# Minibinder substitutions against a C_GCAxxG_C_C family protein

The target is a C_GCAxxG_C_C family protein from Bacteroidota.

Target sequence: MKKSEKVLTYFNNSFNCAQSVFTTFGPELGLNEDECLKIACAFGAGMGKQQHVCGAVSGALMVLGAKFGKTLHEDESKKEFTYKKTEEFLHEFESQNGSIHCFELLHCLNMNIEQDEIKIHEQGLYETVCEKAIKGAVEITERLISKE

Starting binder sequence: GRRRRRRRRRRRRRLVRRKFRYVKRLLKKAKEIVKNANKDVKELAEFQLKVMERYAELMEEASEEGNDSRALKYFNKAEKFYRLIVKAFKDSQ

In silico complex, binder last:
Amino acid sequence: MKKSEKVLTYFNNSFNCAQSVFTTFGPELGLNEDECLKIACAFGAGMGKQQHVCGAVSGALMVLGAKFGKTLHEDESKKEFTYKKTEEFLHEFESQNGSIHCFELLHCLNMNIEQDEIKIHEQGLYETVCEKAIKGAVEITERLISKE
Amino acid sequence: GRRRRRRRRRRRRRLVRRKFRYVKRLLKKAKEIVKNANKDVKELAEFQLKVMERYAELMEEASEEGNDSRALKYFNKAEKFYRLIVKAFKDSQ
Repeated sequence: MKKSEKVLTYFNNSFNCAQSVFTTFGPELGLNEDECLKIACAFGAGMGKQQHVCGAVSGALMVLGAKFGKTLHEDESKKEFTYKKTEEFLHEFESQNGSIHCFELLHCLNMNIEQDEIKIHEQGLYETVCEKAIKGAVEITERLISKE
Repeated sequence: GRRRRRRRRRRRRRLVRRKFRYVKRLLKKAKEIVKNANKDVKELAEFQLKVMERYAELMEEASEEGNDSRALKYFNKAEKFYRLIVKAFKDSQ
């Protein structure tokens, strides 16, 4: 199954963008699926419905950390490498989607205001915008972790 | 004092009105750029224009509510998206 299809199995099963993206990769990197879901949960809806950084972006950054991140017995070069990969992801994601922020991606509609939430649903933005974002995040992430 | 606060508020409102006229001019330019965008960048440019329009609307709303500081913040966001639209167009040339 392609990662872009696997991510939708989580997203369509009531998990948010961050949970879906991170957990698509986490188990293959040796992480427990349940723990991936728990850790990423707070980052959905742009960090707890605050519509800041898109959950697809946050989830991908967790993957980069799991793959490349510096741990206790490693030197600073691992951290610097992870930052470089993070910068590459952010540039590619923003170039493809026009923004890394949930608010802007959802056309500056505030999901915490009932009238705007209705518009998000009526316009199908969760299905069109958010599904595009998580699939794009998975594709970029897959390229970045496959090169090394 | 009270007189000094009234002068600052008046100056800030004049700045906000000047910036809003400027962002409306930028919107006209952005619409023309997007109209002429080639197929490869047209969808992205249309998204960027929609966000720019939304920030201009939010700027106007904040100004009408008397919140000039928030209005200027939205102006900066709208101007950022104008620059993104121009960049997308140049990158497609």

All structures and binding changes here are predictions from a computational model, not measurements.

## F47N and F81W

Substituting F47N and F81W in the starting binder gives a large predicted loss, and neither is kept. Binder F47, on helix 2, originally lies against target N97, G98, E104, L105 and H107, while F81, on helix 3, rests on target E104. The variant cannot be placed reliably on the target. Small, polar asparagine probably fails to replace the broad ring at 47, though the bulkier tryptophan may also interfere.

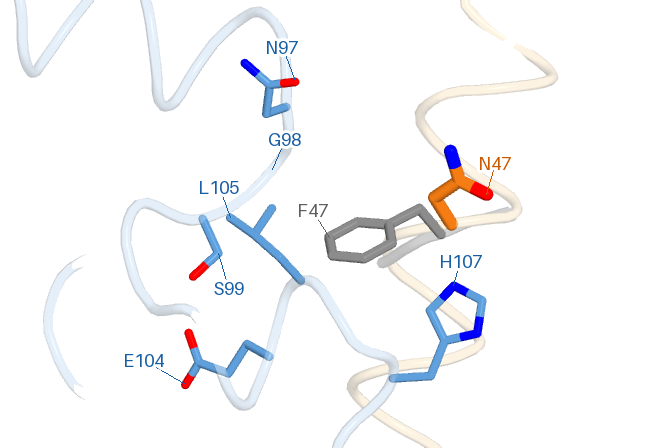
F47N, overlaid on the earlier pose, near target N97, G98, E104, L105 and H107, with the old side chain gray, the new one orange and target residues blue. Here and below, any dashes link polar atoms that lie close in one sampled model; the discussion ignores those that don't recur across predictions.

## F81L

F81L alone brings a predicted loss, so F81 stays. Leucine only grazes target G98 and E104, where phenylalanine was packed against E104. Binder L44 and Q48 gain contact with target G98, but F47 leaves target L105, and both K50 and R54 lose their contacts with target H107. The ring at 81 may therefore help seat helix 2 as well as make its own contact.

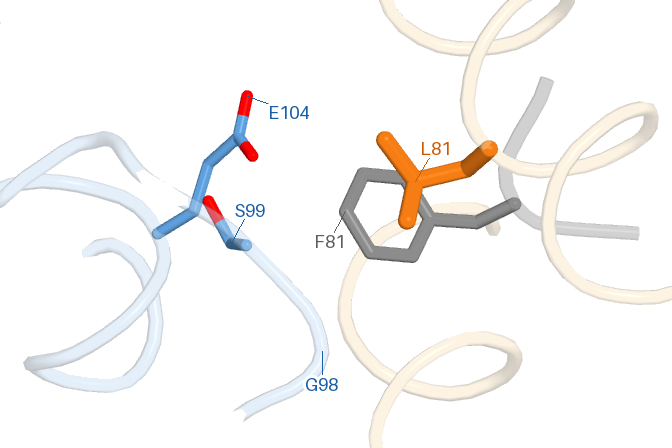
F81L with target G98, S99 and E104.

## L84K

With L84K, the result is a predicted gain. Leucine at this helix 3 position barely reaches target G98, whereas lysine forms a salt bridge with target E94. A long, flexible side chain with a positive tip suits this acidic neighbor, and the new charge pair is the likely source of the gain. This variant becomes the best design so far.

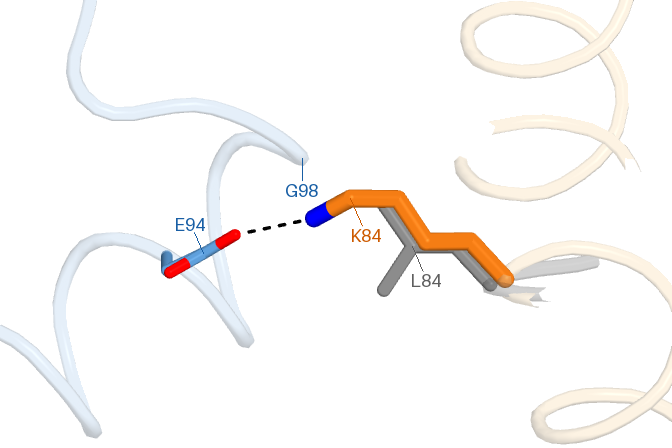
L84K with target E94 and G98.

## K77F

K77F produces a predicted loss and is dropped. Binder K77, on helix 3, lightly touches target E104, while phenylalanine makes no lasting target contact. Removing a positive charge near the glutamate may be the cost, although binder K80 now forms a salt bridge with E104, so the contacts explain the result only in part.

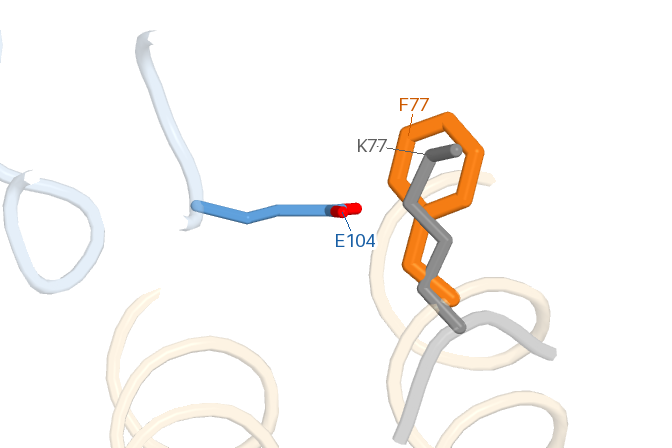
K77F with target E104.

## L44Y, F47E and Y55S

Together, L44Y, F47E and Y55S cause a large predicted loss, and all are discarded. In the best design so far, binder L44 skims target S95 through G98, F47 covers the patch from target G98 to H107, and Y55 lies against target F103, E104 and C108 while hydrogen bonding to E104.

No dependable binding arrangement emerges for the variant. Two aromatic rings disappear from helix 2, and glutamate at 47 would bring a negative charge near target E104. Either could plausibly disrupt the interface, as could the added bulk at 44.

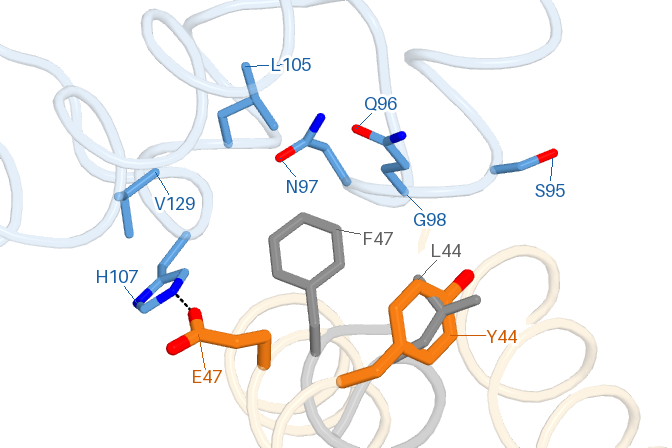
F47E and L44Y with target S95 through G98, L105, H107 and V129.

## V51K and Y55K

A large predicted loss follows V51K and Y55K, so neither carries forward. Binder V51 and Y55, one helical turn apart, both press against target E104. With lysines there, the binder's placement becomes uncertain. Positive charges might seem a natural match for glutamate, but these positions appear to need close packing, which flexible, strongly hydrated side chains provide poorly.

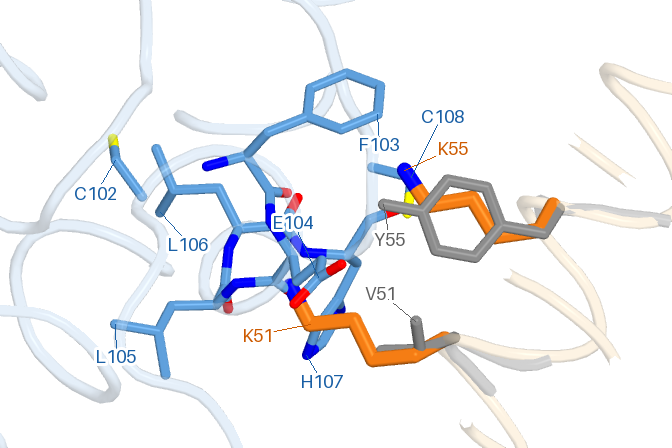
Y55K and V51K, overlaid on the earlier pose, with target C102 through C108.

## L44V, Y55F and L58G

The combination of L44V, Y55F and L58G registers a large predicted loss and is set aside. Valine at binder position 44 remains a marginal contact. F55 still lies against target F103, E104 and C108, but lacks the hydroxyl that hydrogen bonded to E104. Glycine gives up the contact between binder L58 and target F103, and may also destabilize helix 2.

Binder Q48 picks up a hydrogen bond to the backbone of target G98, while R54 loses one to target C108. The changes at 55 and 58 are both plausible causes, and this variant cannot separate them.

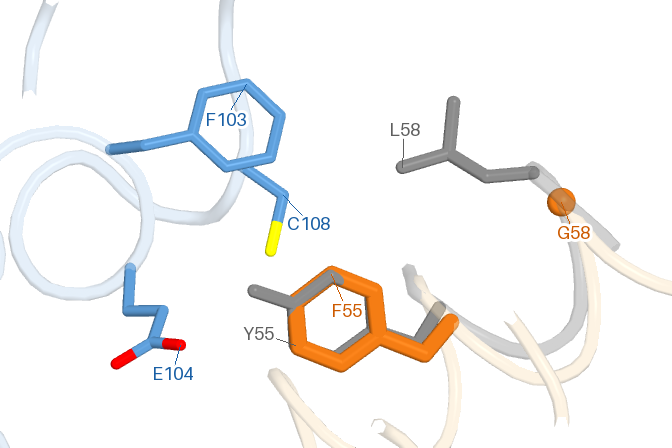
Y55F and L58G with target F103, E104 and C108.

## R3Y

R3Y leaves predicted binding essentially unchanged and is not adopted here. The position lies in the arginine-rich start of binder helix 1, where neither side chain makes a sustained contact with the target.

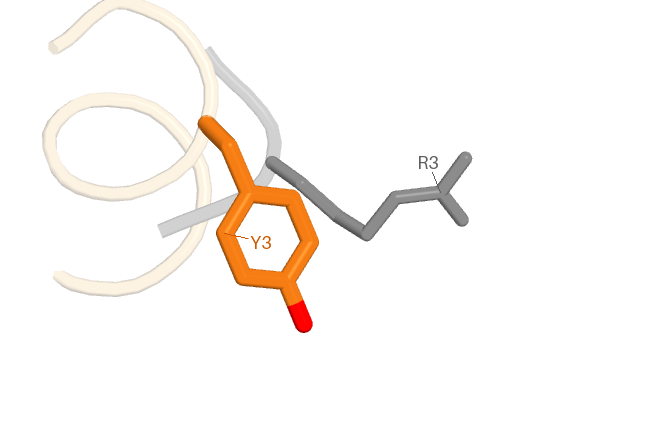
R3Y, with no target residue close enough to show.

## N38P, S63A and K80R

There is no appreciable predicted change with N38P, S63A and K80R, and the best design so far stands. Binder positions 38, in a loop, and 63, on helix 2, stay clear of the target. On helix 3, arginine forms a salt bridge with target E104 that K80 did not make. A new charge pair need not bring a net benefit, perhaps because both partners give up favorable interactions with water.

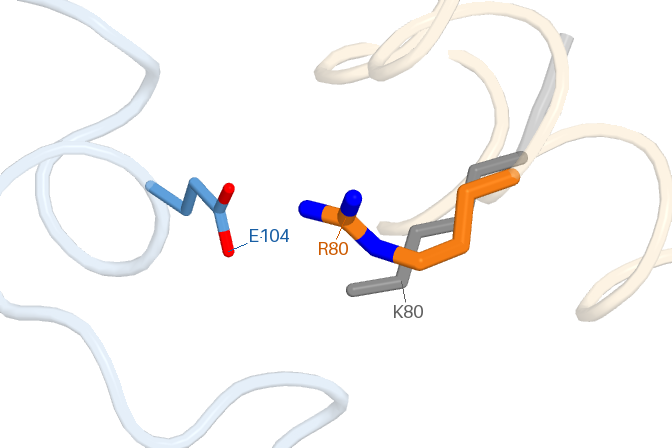
K80R with target E104.

## R5Y and K50I

R5Y with K50I yields a predicted gain, and both join L84K in the best design so far. Binder position 5 has no stable target contact before or after. At 50, on helix 2, isoleucine takes over lysine's packing against target H107.

A compact nonpolar side chain may fit the histidine ring better than a mobile, charged one. That makes K50I the likelier contributor, though the contact partner is unchanged and neither substitution is tested alone.

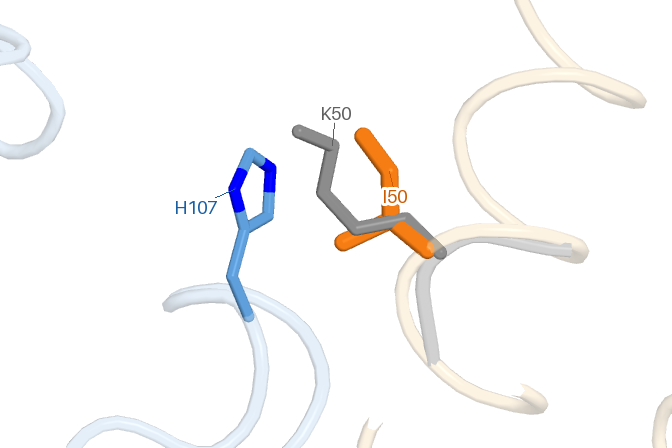
K50I with target H107.

## R4P

Predicted binding holds about level with R4P, which is not retained. Neither arginine nor proline engages the target from this position near the beginning of binder helix 1. Binder F47 adds a contact with target N97, to no evident effect.

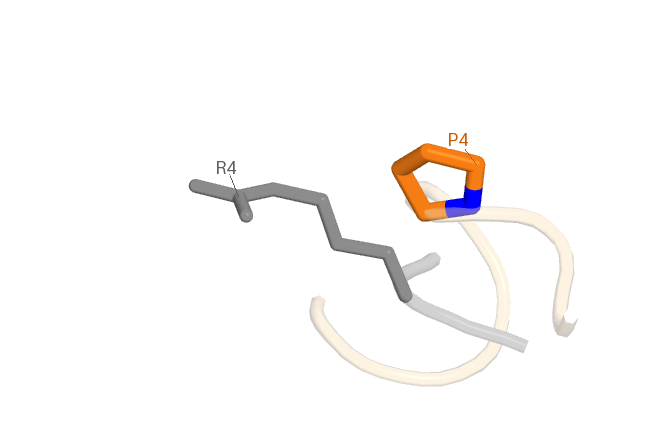
R4P, with no target residue near enough to draw.

## E43D and F47Y

Pairing E43D with F47Y leads to a predicted loss, and both are rejected. Shortening binder E43 to aspartate removes a light contact with target K132. Y47 keeps most of phenylalanine's packing, loses target S99, and hydrogen bonds to the backbone of target E104 and L105.

Those new bonds are not enough to improve the pair. Burying a hydroxyl may cost more than it returns, or the acidic side chain at 43 may matter more than its slight contact suggests.

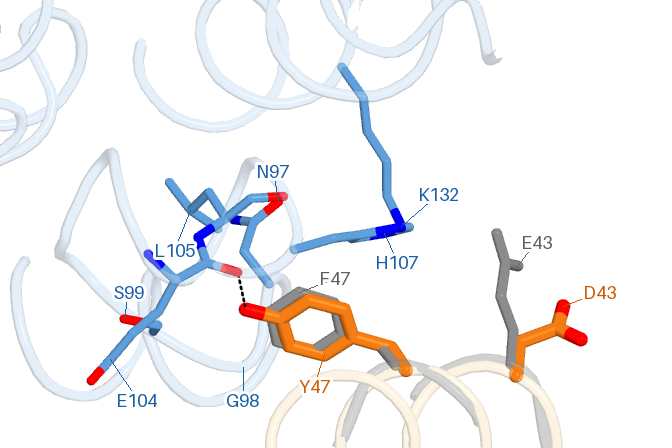
F47Y and E43D with target N97, G98, S99, E104, L105, H107 and K132.

## R3Y and Y22E

The pair R3Y and Y22E is about neutral in the prediction and is not taken up. Both positions are on binder helix 1 and remain out of steady contact with the target. Binder F47 again reaches target N97 without an apparent benefit.

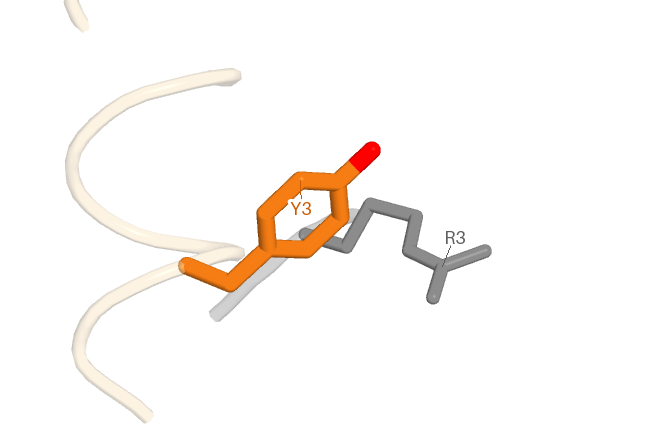
R3Y, with no target residue within drawing range.

## R3Y, R4P and A37S

Combining R3Y, R4P and A37S makes little predicted difference, so the best design so far is unchanged. The two helix 1 positions and binder loop position 37 have no persistent target contacts with either set of side chains, which fits the flat result.

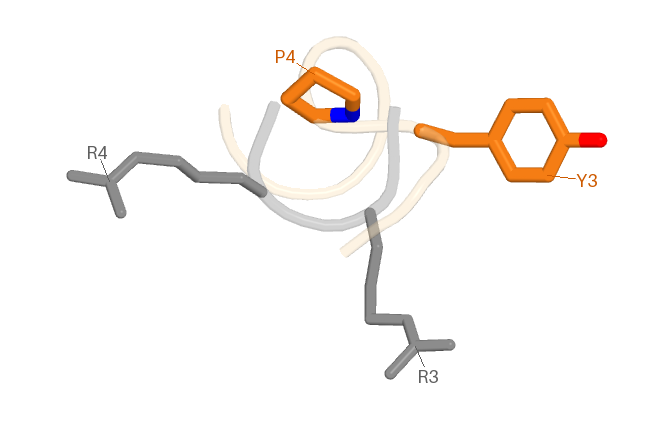
R3Y and R4P, with no target residue close enough to appear.

## Y55I

On its own, Y55I results in a large predicted loss, and tyrosine stays. Isoleucine retains contact with target C108 but loses both the packing and the hydrogen bond to target E104. Binder R54 also loses its bond to the C108 backbone, and F47 its contact with target S99. New links from binder K77 to target E104 and from K84 to the target G98 backbone do not compensate.

Nonpolar character alone appears insufficient at 55. Tyrosine's long ring and terminal hydroxyl probably work together, consistent with the losses in the variants carrying serine, lysine or phenylalanine here.

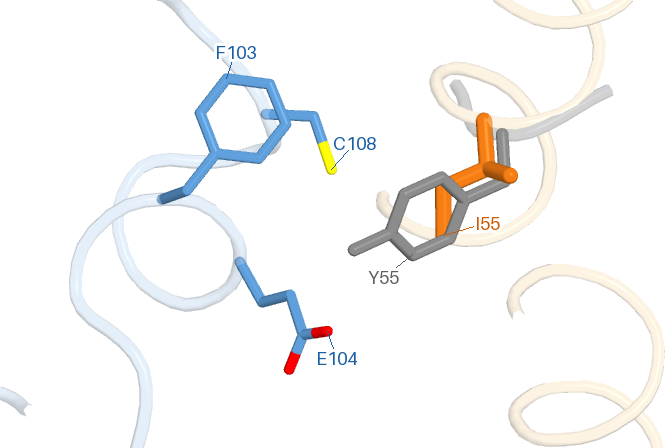
Y55I with target F103, E104 and C108.

## L44Q, R54F and L58M

For L44Q, R54F and L58M, the outcome is a predicted loss, and none is kept. Binder Q44 only brushes target S95. F54 rests on target F103 and C108, but cannot make arginine's hydrogen bond to the C108 backbone. M58 loses leucine's contact with F103.

Binder Y55 also leaves C108, while V51 reaches it and K80 pairs with target E94. The rearranged contacts seem a poor exchange for the original hydrogen bond and packing, though no single substitution can be blamed.

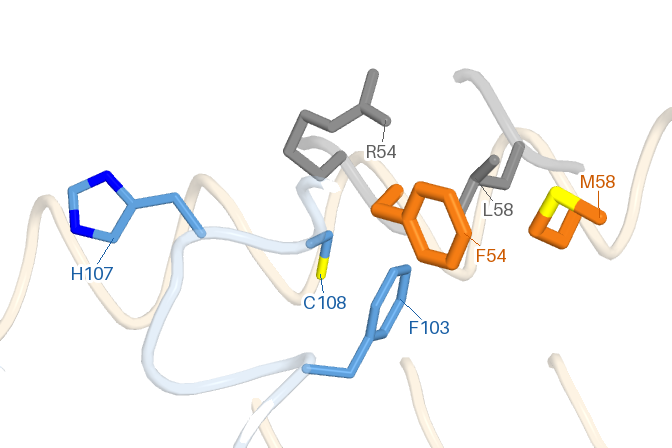
R54F and L58M with target F103, H107 and C108.

## I33L

I33L shows neither a clear predicted gain nor a loss and is left out. It exchanges similar nonpolar side chains on binder helix 1, and neither has a steady contact with the target.

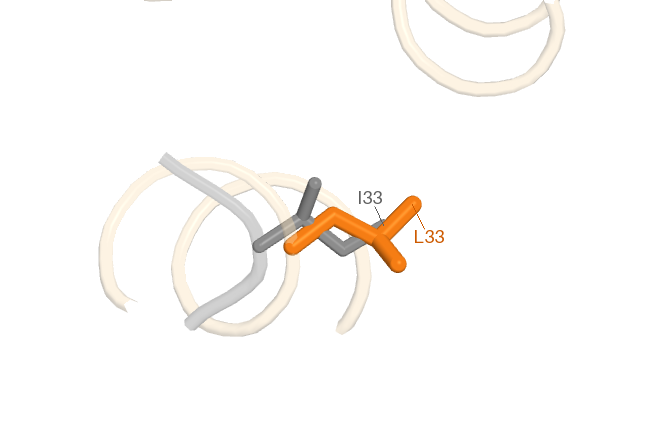
I33L, with no target residue near enough to include.

## R3Y, Q48L and A88L

Introducing R3Y, Q48L and A88L gives a predicted gain, and all three are carried forward. Binder Q48, on helix 2, has no steady target contact, whereas L48 settles against target G98. Glycine has no side chain, so it leaves a stretch of backbone that leucine can cover closely. Binder F47 loses target S99, and positions 3 and 88 stay off the interface.

R3Y was neutral alone in an earlier design, and the new contact points to Q48L. An indirect contribution from A88L on helix 3 remains possible.

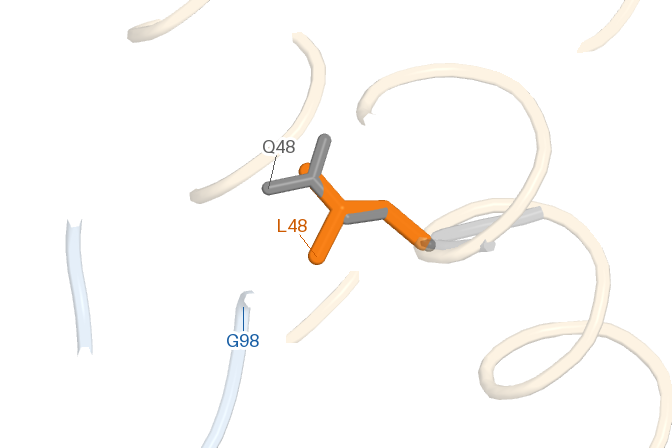
Q48L with target G98.

## The final design

The best design overall carries R3Y, R5Y, Q48L, K50I, L84K and A88L. It shows a large predicted gain over the starting binder, and its interface is modelled with confidence.

Final binder sequence: GRYRYRRRRRRRRRLVRRKFRYVKRLLKKAKEIVKNANKDVKELAEFLLIVMERYAELMEEASEEGNDSRALKYFNKAEKFYRKIVKLFKDSQ

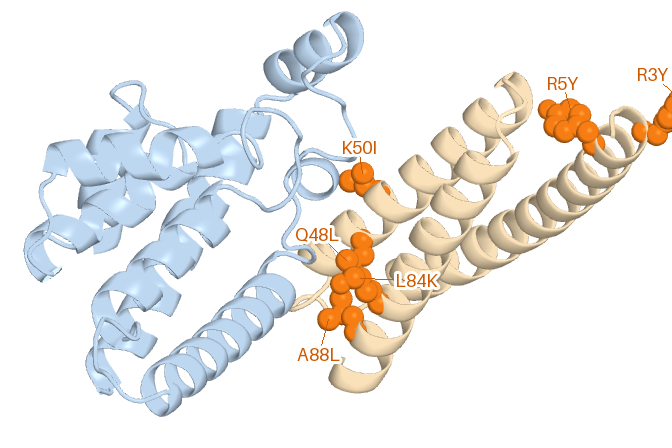
The final complex, with the target pale blue, the binder pale orange and the side chains that differ from the start as orange spheres.

## What this target wants from a binder

The predictions favor a mostly nonpolar face on binder helix 2, laid across target G98 and the stretch from F103 to C108. Phenylalanine at 47 covers target G98, E104, L105 and H107. Around it, leucine at 48 meets G98, isoleucine at 50 meets H107, valine at 51 meets E104 and leucine at 58 meets F103. Most of these preferences rest on combined substitutions and are correspondingly tentative.

Polar contacts are favored at specific places. Tyrosine at binder 55, the best-supported requirement, both packs against and hydrogen bonds to target E104. Arginine at 54 bonds to the backbone of target H107 and C108. On helix 3, the predictions favor phenylalanine at 81 against E104, lysine at 77 nearby, and lysine at 84, which pairs with target E94 and bonds to the G98 backbone.

They argue against shrinking the rings at binder 47, 55 or 81, placing charges at 47, 51 or 55, or giving up the contacts at 54 and 58. Extra salt bridges to target E104 bring no predicted gain in the variants that form them, and substitutions confined to helix 1 and the following loop make little difference.